Side-chain swaps in a minibinder against a Paenibacillus phage tail terminator protein

The target is a phage tail terminator family protein from Paenibacillus, or possibly one domain of it. Its binding site is a surface of β-strands bearing aromatic, aliphatic and polar side chains, bordered by loops rich in acidic residues.

Target sequence: MEDVKNGIRKYLSSFQTGVKAYDERIEQGFDEPCFFVLLINGSQDREFGRRYMRVDNYDIHYFPDPDNPEKRRECETVADQLYEELEYIQWEGTMYRAVGMKHQIVDDVLHFFIDVNVHLMRPKGPETKMRTLKQEAGIRG

Starting binder, a helical protein of 63 residues: PSLEERLDEIAREAVRRMRKHPPFSEEASIVYGNHMKDFLRLSGGKTSLADQERAVERARAEQ

This is the structural model for those sequences.
């Protein structure tokens, strides 16, 4: 859902001055260093009664300063800060918790993975279906 | 070759590599994100994410 992604991007934009956080909706130029937030997949399971849980898996990319000869160290520093600070995501009065945090650095790009769990109440009929998750053959599409 | 043709060549390689991993996996996301950087650098930063997504869709249709 856009609410969780918006909350992540808002937090990341306040994380370091002058470092933007992009997602697939932005068609502007791409200035390094920056973050890029990608929803990889989602799943949804019934709990009890009308309760169900949705889990969204995100890849938070960090592209380091291209002029820094110590890009891997820069990425590790960002990862450490994310582990410490990215626990709660808030958007428009709703708070979401990030769990299952892990990272990899590949070719000087940080990939910081999180899961976001959302507990929902089922209405009297089916309510939500995330079409874009089934069409991510090229990750987004 | 045109810029679009060169971007399509990068997209074909990205799709080939992504298909070595389960769809919608973290491993595929790593490949996609790293090739996004290549797309942007080739165009001098004038390529949008939408352009990249179109190139990837064309490459998937070919494979």
């Amino acid at each position: 859902m856009e609410d969780v992604k918006n909350g992540i991007r808002k937090y990341l934009s306040s994380f370091q001055t002058g470092v933007k956080a992009y997602d697939e909706r932005i068609e502007q130029g791409f200035d390094e260093p920056c973050f890029f937030v990608l929803l990889i997949n989602g799943s949804q399971d019934r709990e009890f009664g009308r309760r169900y849980m949705r889990v969204d898996n995100y890849d938070i990319h960090y592209f380091p300063d291209p002029d820094n000869p110590e890009k891997r160290r820069e990425c590790e520093t960002v990862a450490d800060q994310l582990y410490e600070e990215l626990e709660y995501i808030q958007w428009e009065g709703t708070m979401y918790r990030a769990v299952g945090m892990k990272h990899q650095i590949v070719d000087d790009v940080l990939h910081f993975f999180i899961d976001v769990n959302v507990h929902l109440m089922r209405p009297k009929g089916p309510e939500t279906k995330m079409r874009t998750l089934k069409q991510e053959a090229g990750i987004r599409g | 070759p045109s810029l679009e043709e060169r971007l399509d060549e990068i997209a074909r390689e990205a799709v080939r590599r992504m298909r070595k991993h389960p769809p919608f996996s973290e491993e595929a996301s790593i490949v996609y994100g790293n090739h996004m950087k290549d797309f942007l650098r080739l165009s001098g930063g004038k390529t949008s994410l939408a352009d990249q997504e179109r190139a990837v869709e064309r490459a998937r249709a070919e494979q």

All structures are computed, and each change in binding is a prediction model's assessment of the interface rather than a measurement. Every mutant is compared with the parent, the best design up to that point.

At the start, the binder relies mostly on helix 2. Its I30 lies against target V106, H111 and F113, and its M36 against target F30, F36 and F63. Binder S29 hydrogen-bonds to target D59, and binder N34 to target H111 and the V106 backbone. Salt bridges join binder E26 and R41 to target K102 and E32, respectively.

The E53R swap, in binder helix 3, is predicted to be advantageous. The glutamate only grazes target E24, whereas the arginine forms a salt bridge with target E27, and a positive charge plausibly suits this acidic loop. Binder R19, F24 and R60 also gain contacts with the target's C-terminal tail, while binder M36 and S48 lose theirs with target F30 and E27, respectively. This mutant becomes the parent.

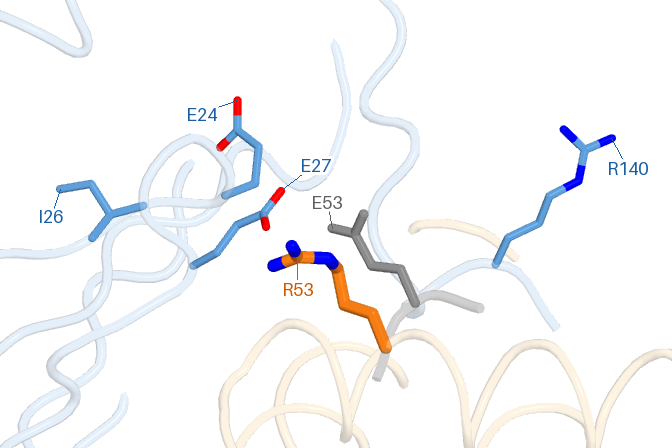
E53R beside target E24, I26, E27 and R140, with the old side chain gray, the new one orange and target residues blue. In every panel, a dashed line is a polar contact in that particular model; the text follows the consensus of the predictions, so the two can differ.

With R19H/I30N/A50V, predicted affinity falls sharply, and the swaps are dropped. In the parent, binder R19 touches target G141, binder A50 brushes target E27, and binder I30 covers target V106, H111 and F113. The mutant cannot be placed reliably on the target. A polar amide on that largely hydrophobic patch is a likely cause, although the swaps are not tested separately.

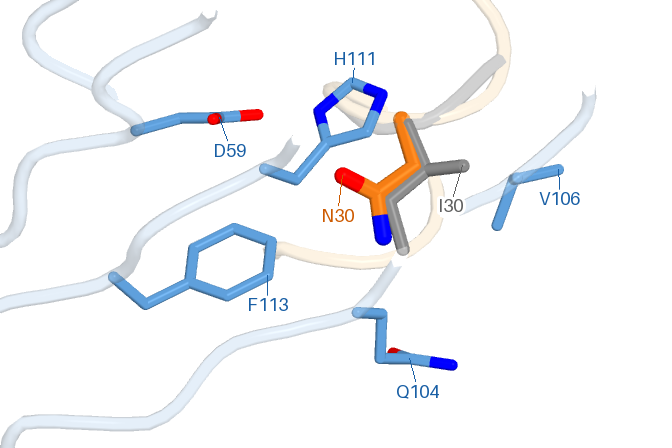
I30N, superimposed on the parent's pose, near target V106, H111 and F113.

R60D, in helix 3, is strongly disfavored by the calculation. The arginine rests against target G138 and hydrogen-bonds to its backbone, while the aspartate mutant has no dependable binding mode. Aspartate is shorter and cannot donate a side-chain hydrogen bond, and its negative charge may be unwelcome near an acidic site.

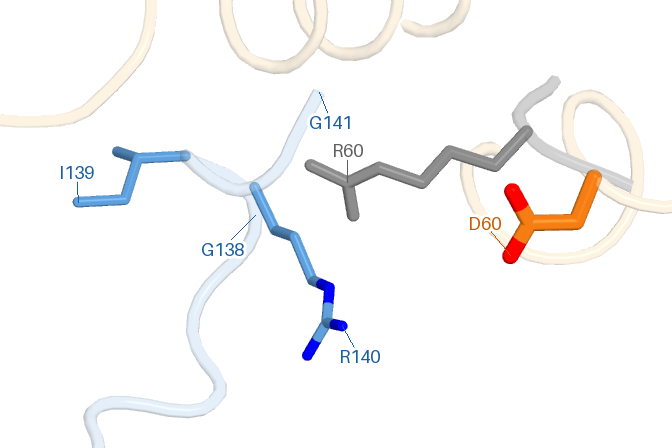
R60D, overlaid on the parent's pose, with target G138, I139, R140 and G141.

The F24P mutant is expected to be a stronger binder and is carried forward. In the loop before helix 2, the phenylalanine makes a backbone hydrogen bond to target N41 and leans on K134, I139 and R140 of the target's tail. Proline instead sits against target strand residues I40 and N41, and its ring may stiffen the binder loop. Further away, binder L49 gains main-chain hydrogen bonds with target E27 and Q28. These gains appear to outweigh the loss of tail contacts and of the hydrogen bond from binder E26 to target N57.

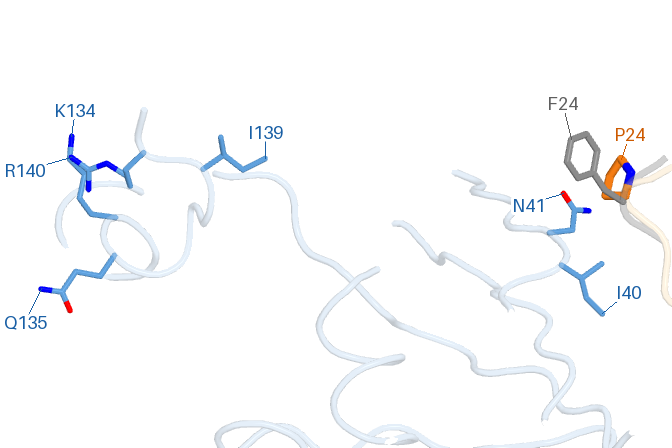
F24P with target I40, N41, K134, I139 and R140.

Predicted binding is weaker for L49E, at the start of helix 3, so the parent stands. The leucine nestles among target I26, Q28, G29 and F30, with its backbone paired to that loop. Glutamate contacts target F36 instead, and the pairing disappears, along with hydrogen bonds from binder A50 and R53 to the loop. In this background, the leucine seems to hold the loop against the binder.

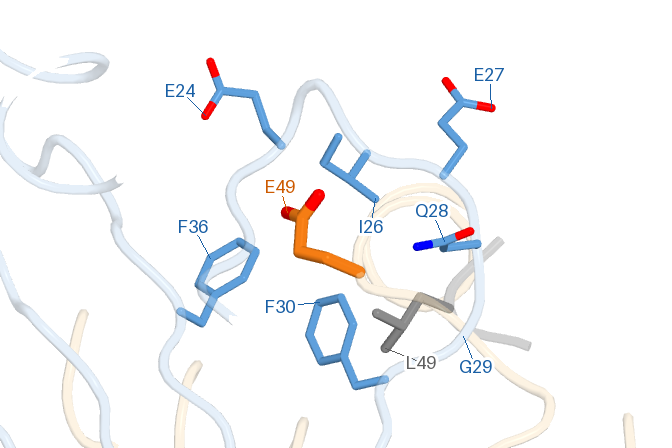
L49E among target E24, the segment from I26 to F30, and F36.

E4A is predicted to be tolerated, with essentially no change, and is not retained. Neither side chain at this helix 1 position makes a lasting contact with the target, which fits the neutral result.

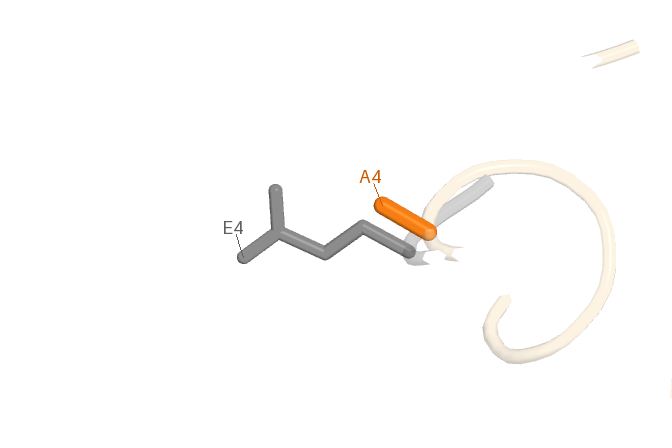
E4A, with no target residue near enough to be shown.

For Y32F, in helix 2, predicted binding is much weaker. The tyrosine has no persistent target contact in the parent, whereas phenylalanine lies against target F36 and L38, and binder M36 reaches target F63. However, binder L49 loses its main-chain bonds to target E27 and Q28. Removing the hydroxyl may let the binder settle toward the strands at the expense of the loop, so added hydrophobic contact need not be a net gain.

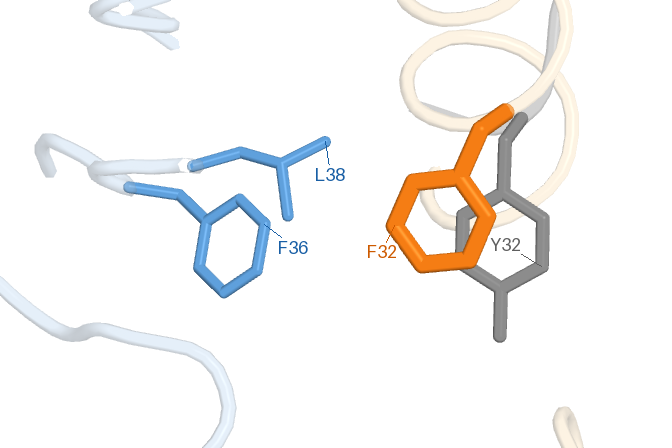
Y32F next to target F36 and L38.

The swap N34E is predicted to be severely damaging. The asparagine, in the middle of helix 2, touches target V109 and hydrogen-bonds to target H111 and the V106 backbone. Glutamate loses these bonds and lies against target V106 and D107. A carboxylate cannot replace the amide as a donor, and it is probably repelled by D107. Binder S48 and L49 also part from target Q28.

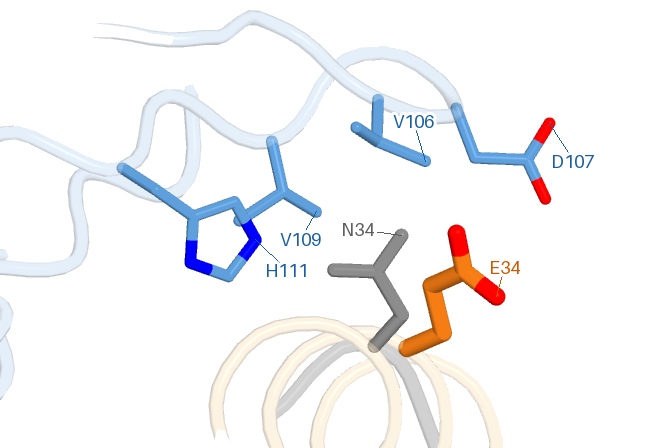
N34E with target V106, D107, V109 and H111.

S29N/M36F/A50Y is heavily disfavored by the calculation. In the parent, binder S29 fits against target I40 and D59, hydrogen-bonding to the latter, binder M36 meets target F30 and F36, and binder A50 pairs its backbone with target E27. No trustworthy arrangement emerges for the mutant. Every swap enlarges a side chain at the interface, so crowding is plausible, but none can be blamed individually.

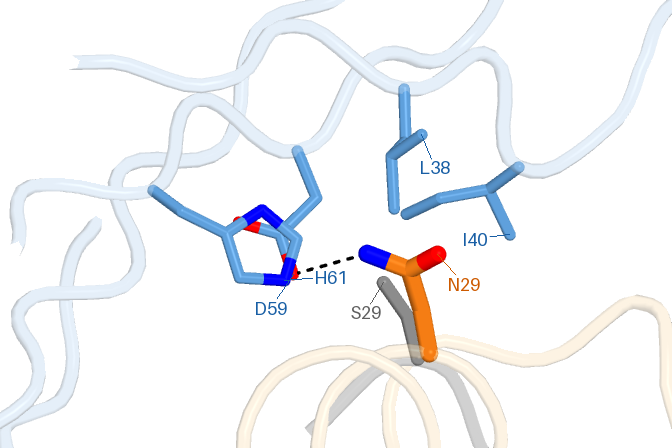
S29N near target L38, I40, D59 and H61.

With L40S, late in helix 2, predicted affinity falls steeply. The leucine presses on target G29 and F30, which the small, polar serine scarcely reaches. Main-chain bonds from binder L49 to target Q28 and from binder A50 to target E27 are also lost, suggesting that L40 supports this parent's hold on the loop.

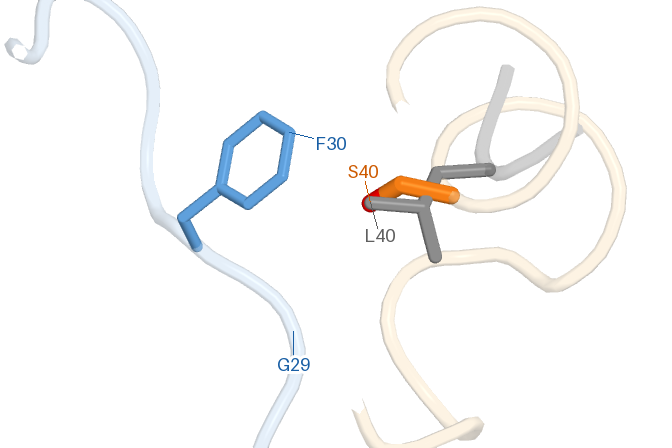
L40S beside target G29 and F30.

With L40S/L49E/Q52F, predicted affinity rises, and all three swaps enter the parent. Binder S40 keeps the leucine's contact with target F30 but not with G29. Binder E49 gives up the old packing and backbone pairing along target I26 to F30 and lies against target E24 and F36. Binder M36, R41 and S48 gain packing with target F63, E32 and E27, respectively, while binder K37, A50 and R53 lose hydrogen bonds to the target backbone.

L40S and L49E are each disfavored alone, so the effects are not simply additive. Binder position 52 makes no stable target contact as either glutamine or phenylalanine, and the contacts do not explain the reversal. The new ring might reshape the binder's own packing, but Q52F is never tested alone, and the credit belongs to the combination.

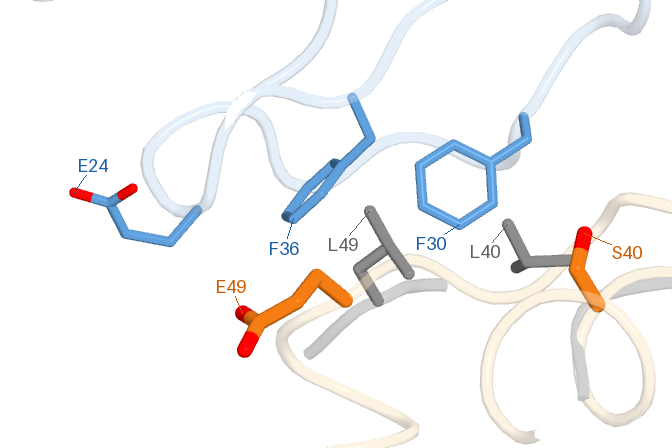
L49E and L40S with target E24, F30 and F36, the old binder superimposed on the new pose.

The S48Y mutant is expected to be a weaker binder than this new parent. Both side chains, in the loop before helix 3, touch target E27 and Q28. With tyrosine, binder A50 loses its packing against target E27, as does binder R41 against target E32. The bulky ring may nudge the binder away without finding a new partner.

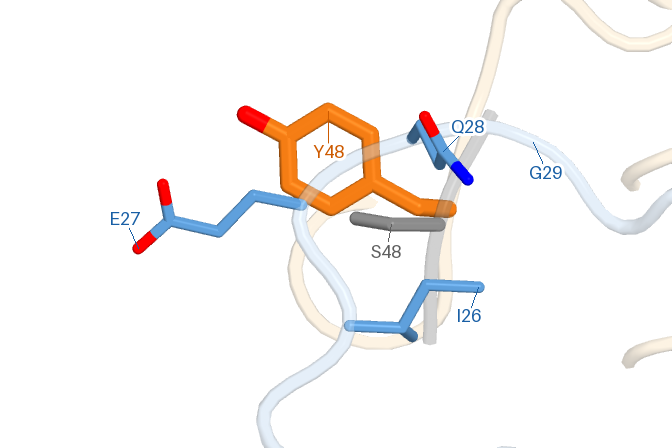
S48Y alongside target I26, E27, Q28 and G29.

N34S leaves predicted binding about the same, and the parent keeps its asparagine. Serine gives up the contacts with target V106, V109 and H111 but hydrogen-bonds to target D107, while binder K37 regains a bond to that residue's backbone. One polar network apparently substitutes for another.

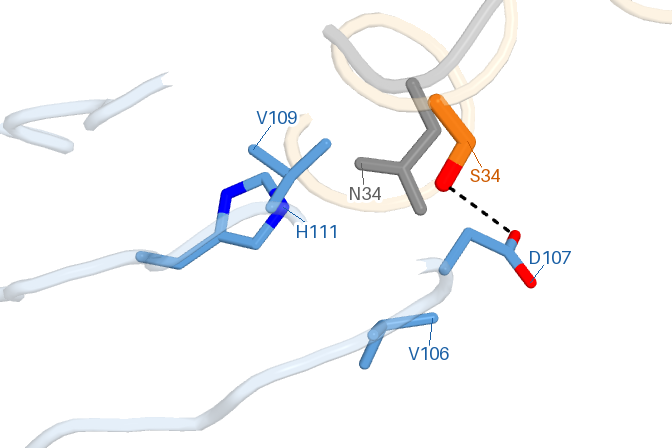
N34S near target V106, D107, V109 and H111.

E49Q is disfavored by the calculation. Glutamine keeps the glutamate's contacts with target E24 and F36, adds target Y22 and F30, and pairs its backbone with target I26. Binder S29 and Y32 gain contacts on the strands as well, but binder R41 loses its packing against target E32 and P66. That loss may outweigh the gains, though the contacts give no clear explanation.

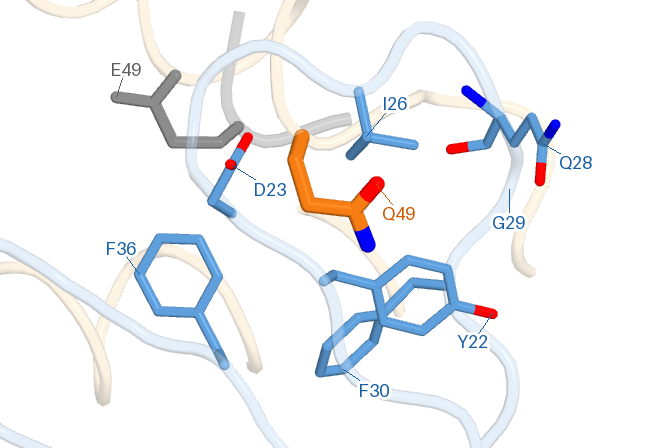
E49Q among target Y22, I26, F30 and F36.

The N34F mutant is expected to be a far weaker binder. The asparagine's hydrogen bonds to target V106 and H111 are impossible for a phenyl ring, and the modelled complex becomes too uncertain to interpret. Taken with the serine and glutamate mutants, this suggests that the position needs a compact, neutral, polar side chain.

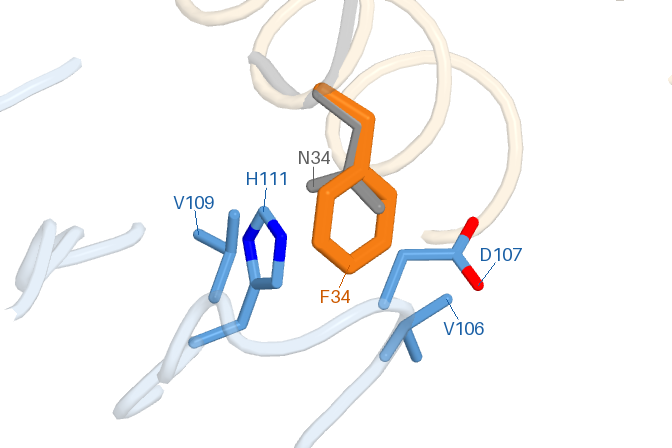
N34F, placed on the parent's pose, with target V106, D107, V109 and H111.

S48Q is predicted to be damaging. Like serine, glutamine touches target E27 and Q28, and it adds a hydrogen bond to the E27 backbone. Yet binder A50 comes away from target E27, and binder R41 from target P66. As with tyrosine, a larger residue here seems to disturb packing elsewhere.

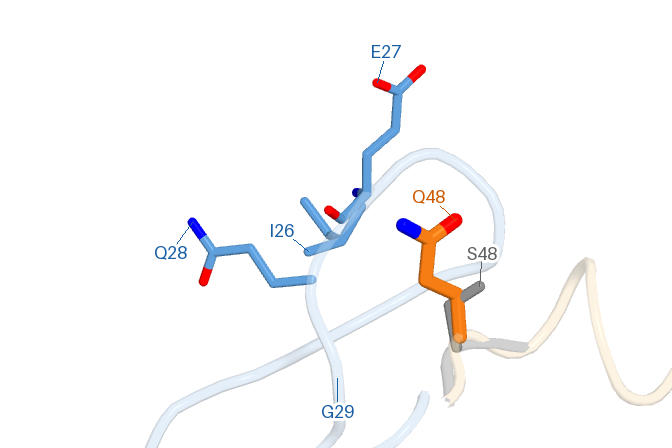
S48Q beside target I26, E27, Q28 and G29.

For E26P/I30V/A50I, predicted binding is much weaker, and the parent is unchanged. Proline at binder position 26 still touches target F113 but forfeits the salt bridge to target K102. Valine at 30 retains target V106 and H111 but falls short of F113, while isoleucine at 50 contacts target E27 as alanine does. The lost charge pair and thinner hydrophobic cover are both plausible causes, and their shares cannot be separated.

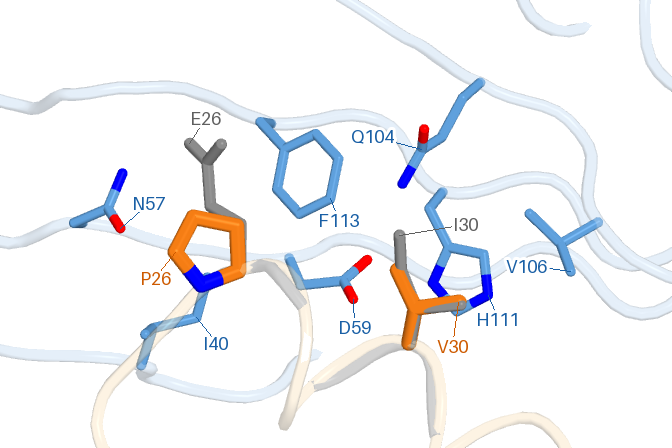
I30V and E26P with target residues including N57, V106, H111 and F113.

The best design overall is F24P/L40S/L49E/Q52F/E53R. Its predicted binding is far stronger than that of the starting binder, and its interface is modelled with confidence.

Final sequence: PSLEERLDEIAREAVRRMRKHPPPSEEASIVYGNHMKDFSRLSGGKTSEADFRRAVERARAEQ

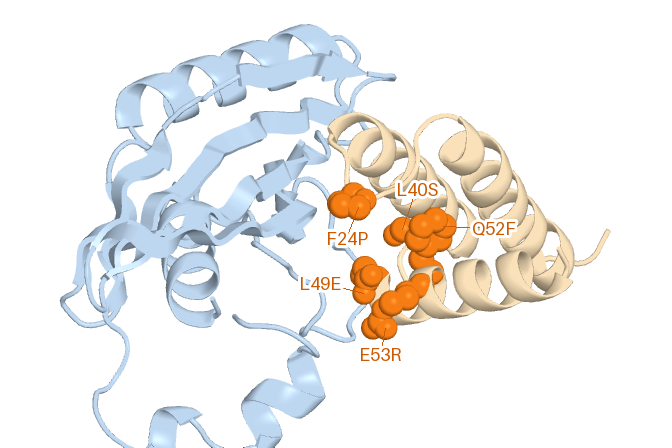
The final complex, with the target pale blue, the binder pale orange and side chains that differ from the start as orange spheres.

The predictions favor a binder that lays a helix across the target's strands, with hydrophobic I30 on target V106, H111 and F113, and flexible M36 among target F30, F36 and F63. Compact polar residues accompany them, with serine at binder position 29 facing target D59, and asparagine or serine at 34. Binder E26 and R41 complement target K102 and E32, and binder K37 lies along target F63 and V109. Around this helix, the calculation prefers proline at 24, a small residue at 48, and arginine over glutamate at 53, although the R53 salt bridge is absent from the final interface.

The predictions argue against an acidic or aromatic residue at binder position 34 and against bulk at 48. In the backgrounds tested, they also disfavor aspartate at 60, phenylalanine at 32, and combinations that shorten I30 or make it polar. Near the target's acidic loop, binder positions 40, 49 and 52 are best treated as a unit: S40, E49 and F52 are favored together, whereas introducing S40 or E49 alone lowers predicted affinity.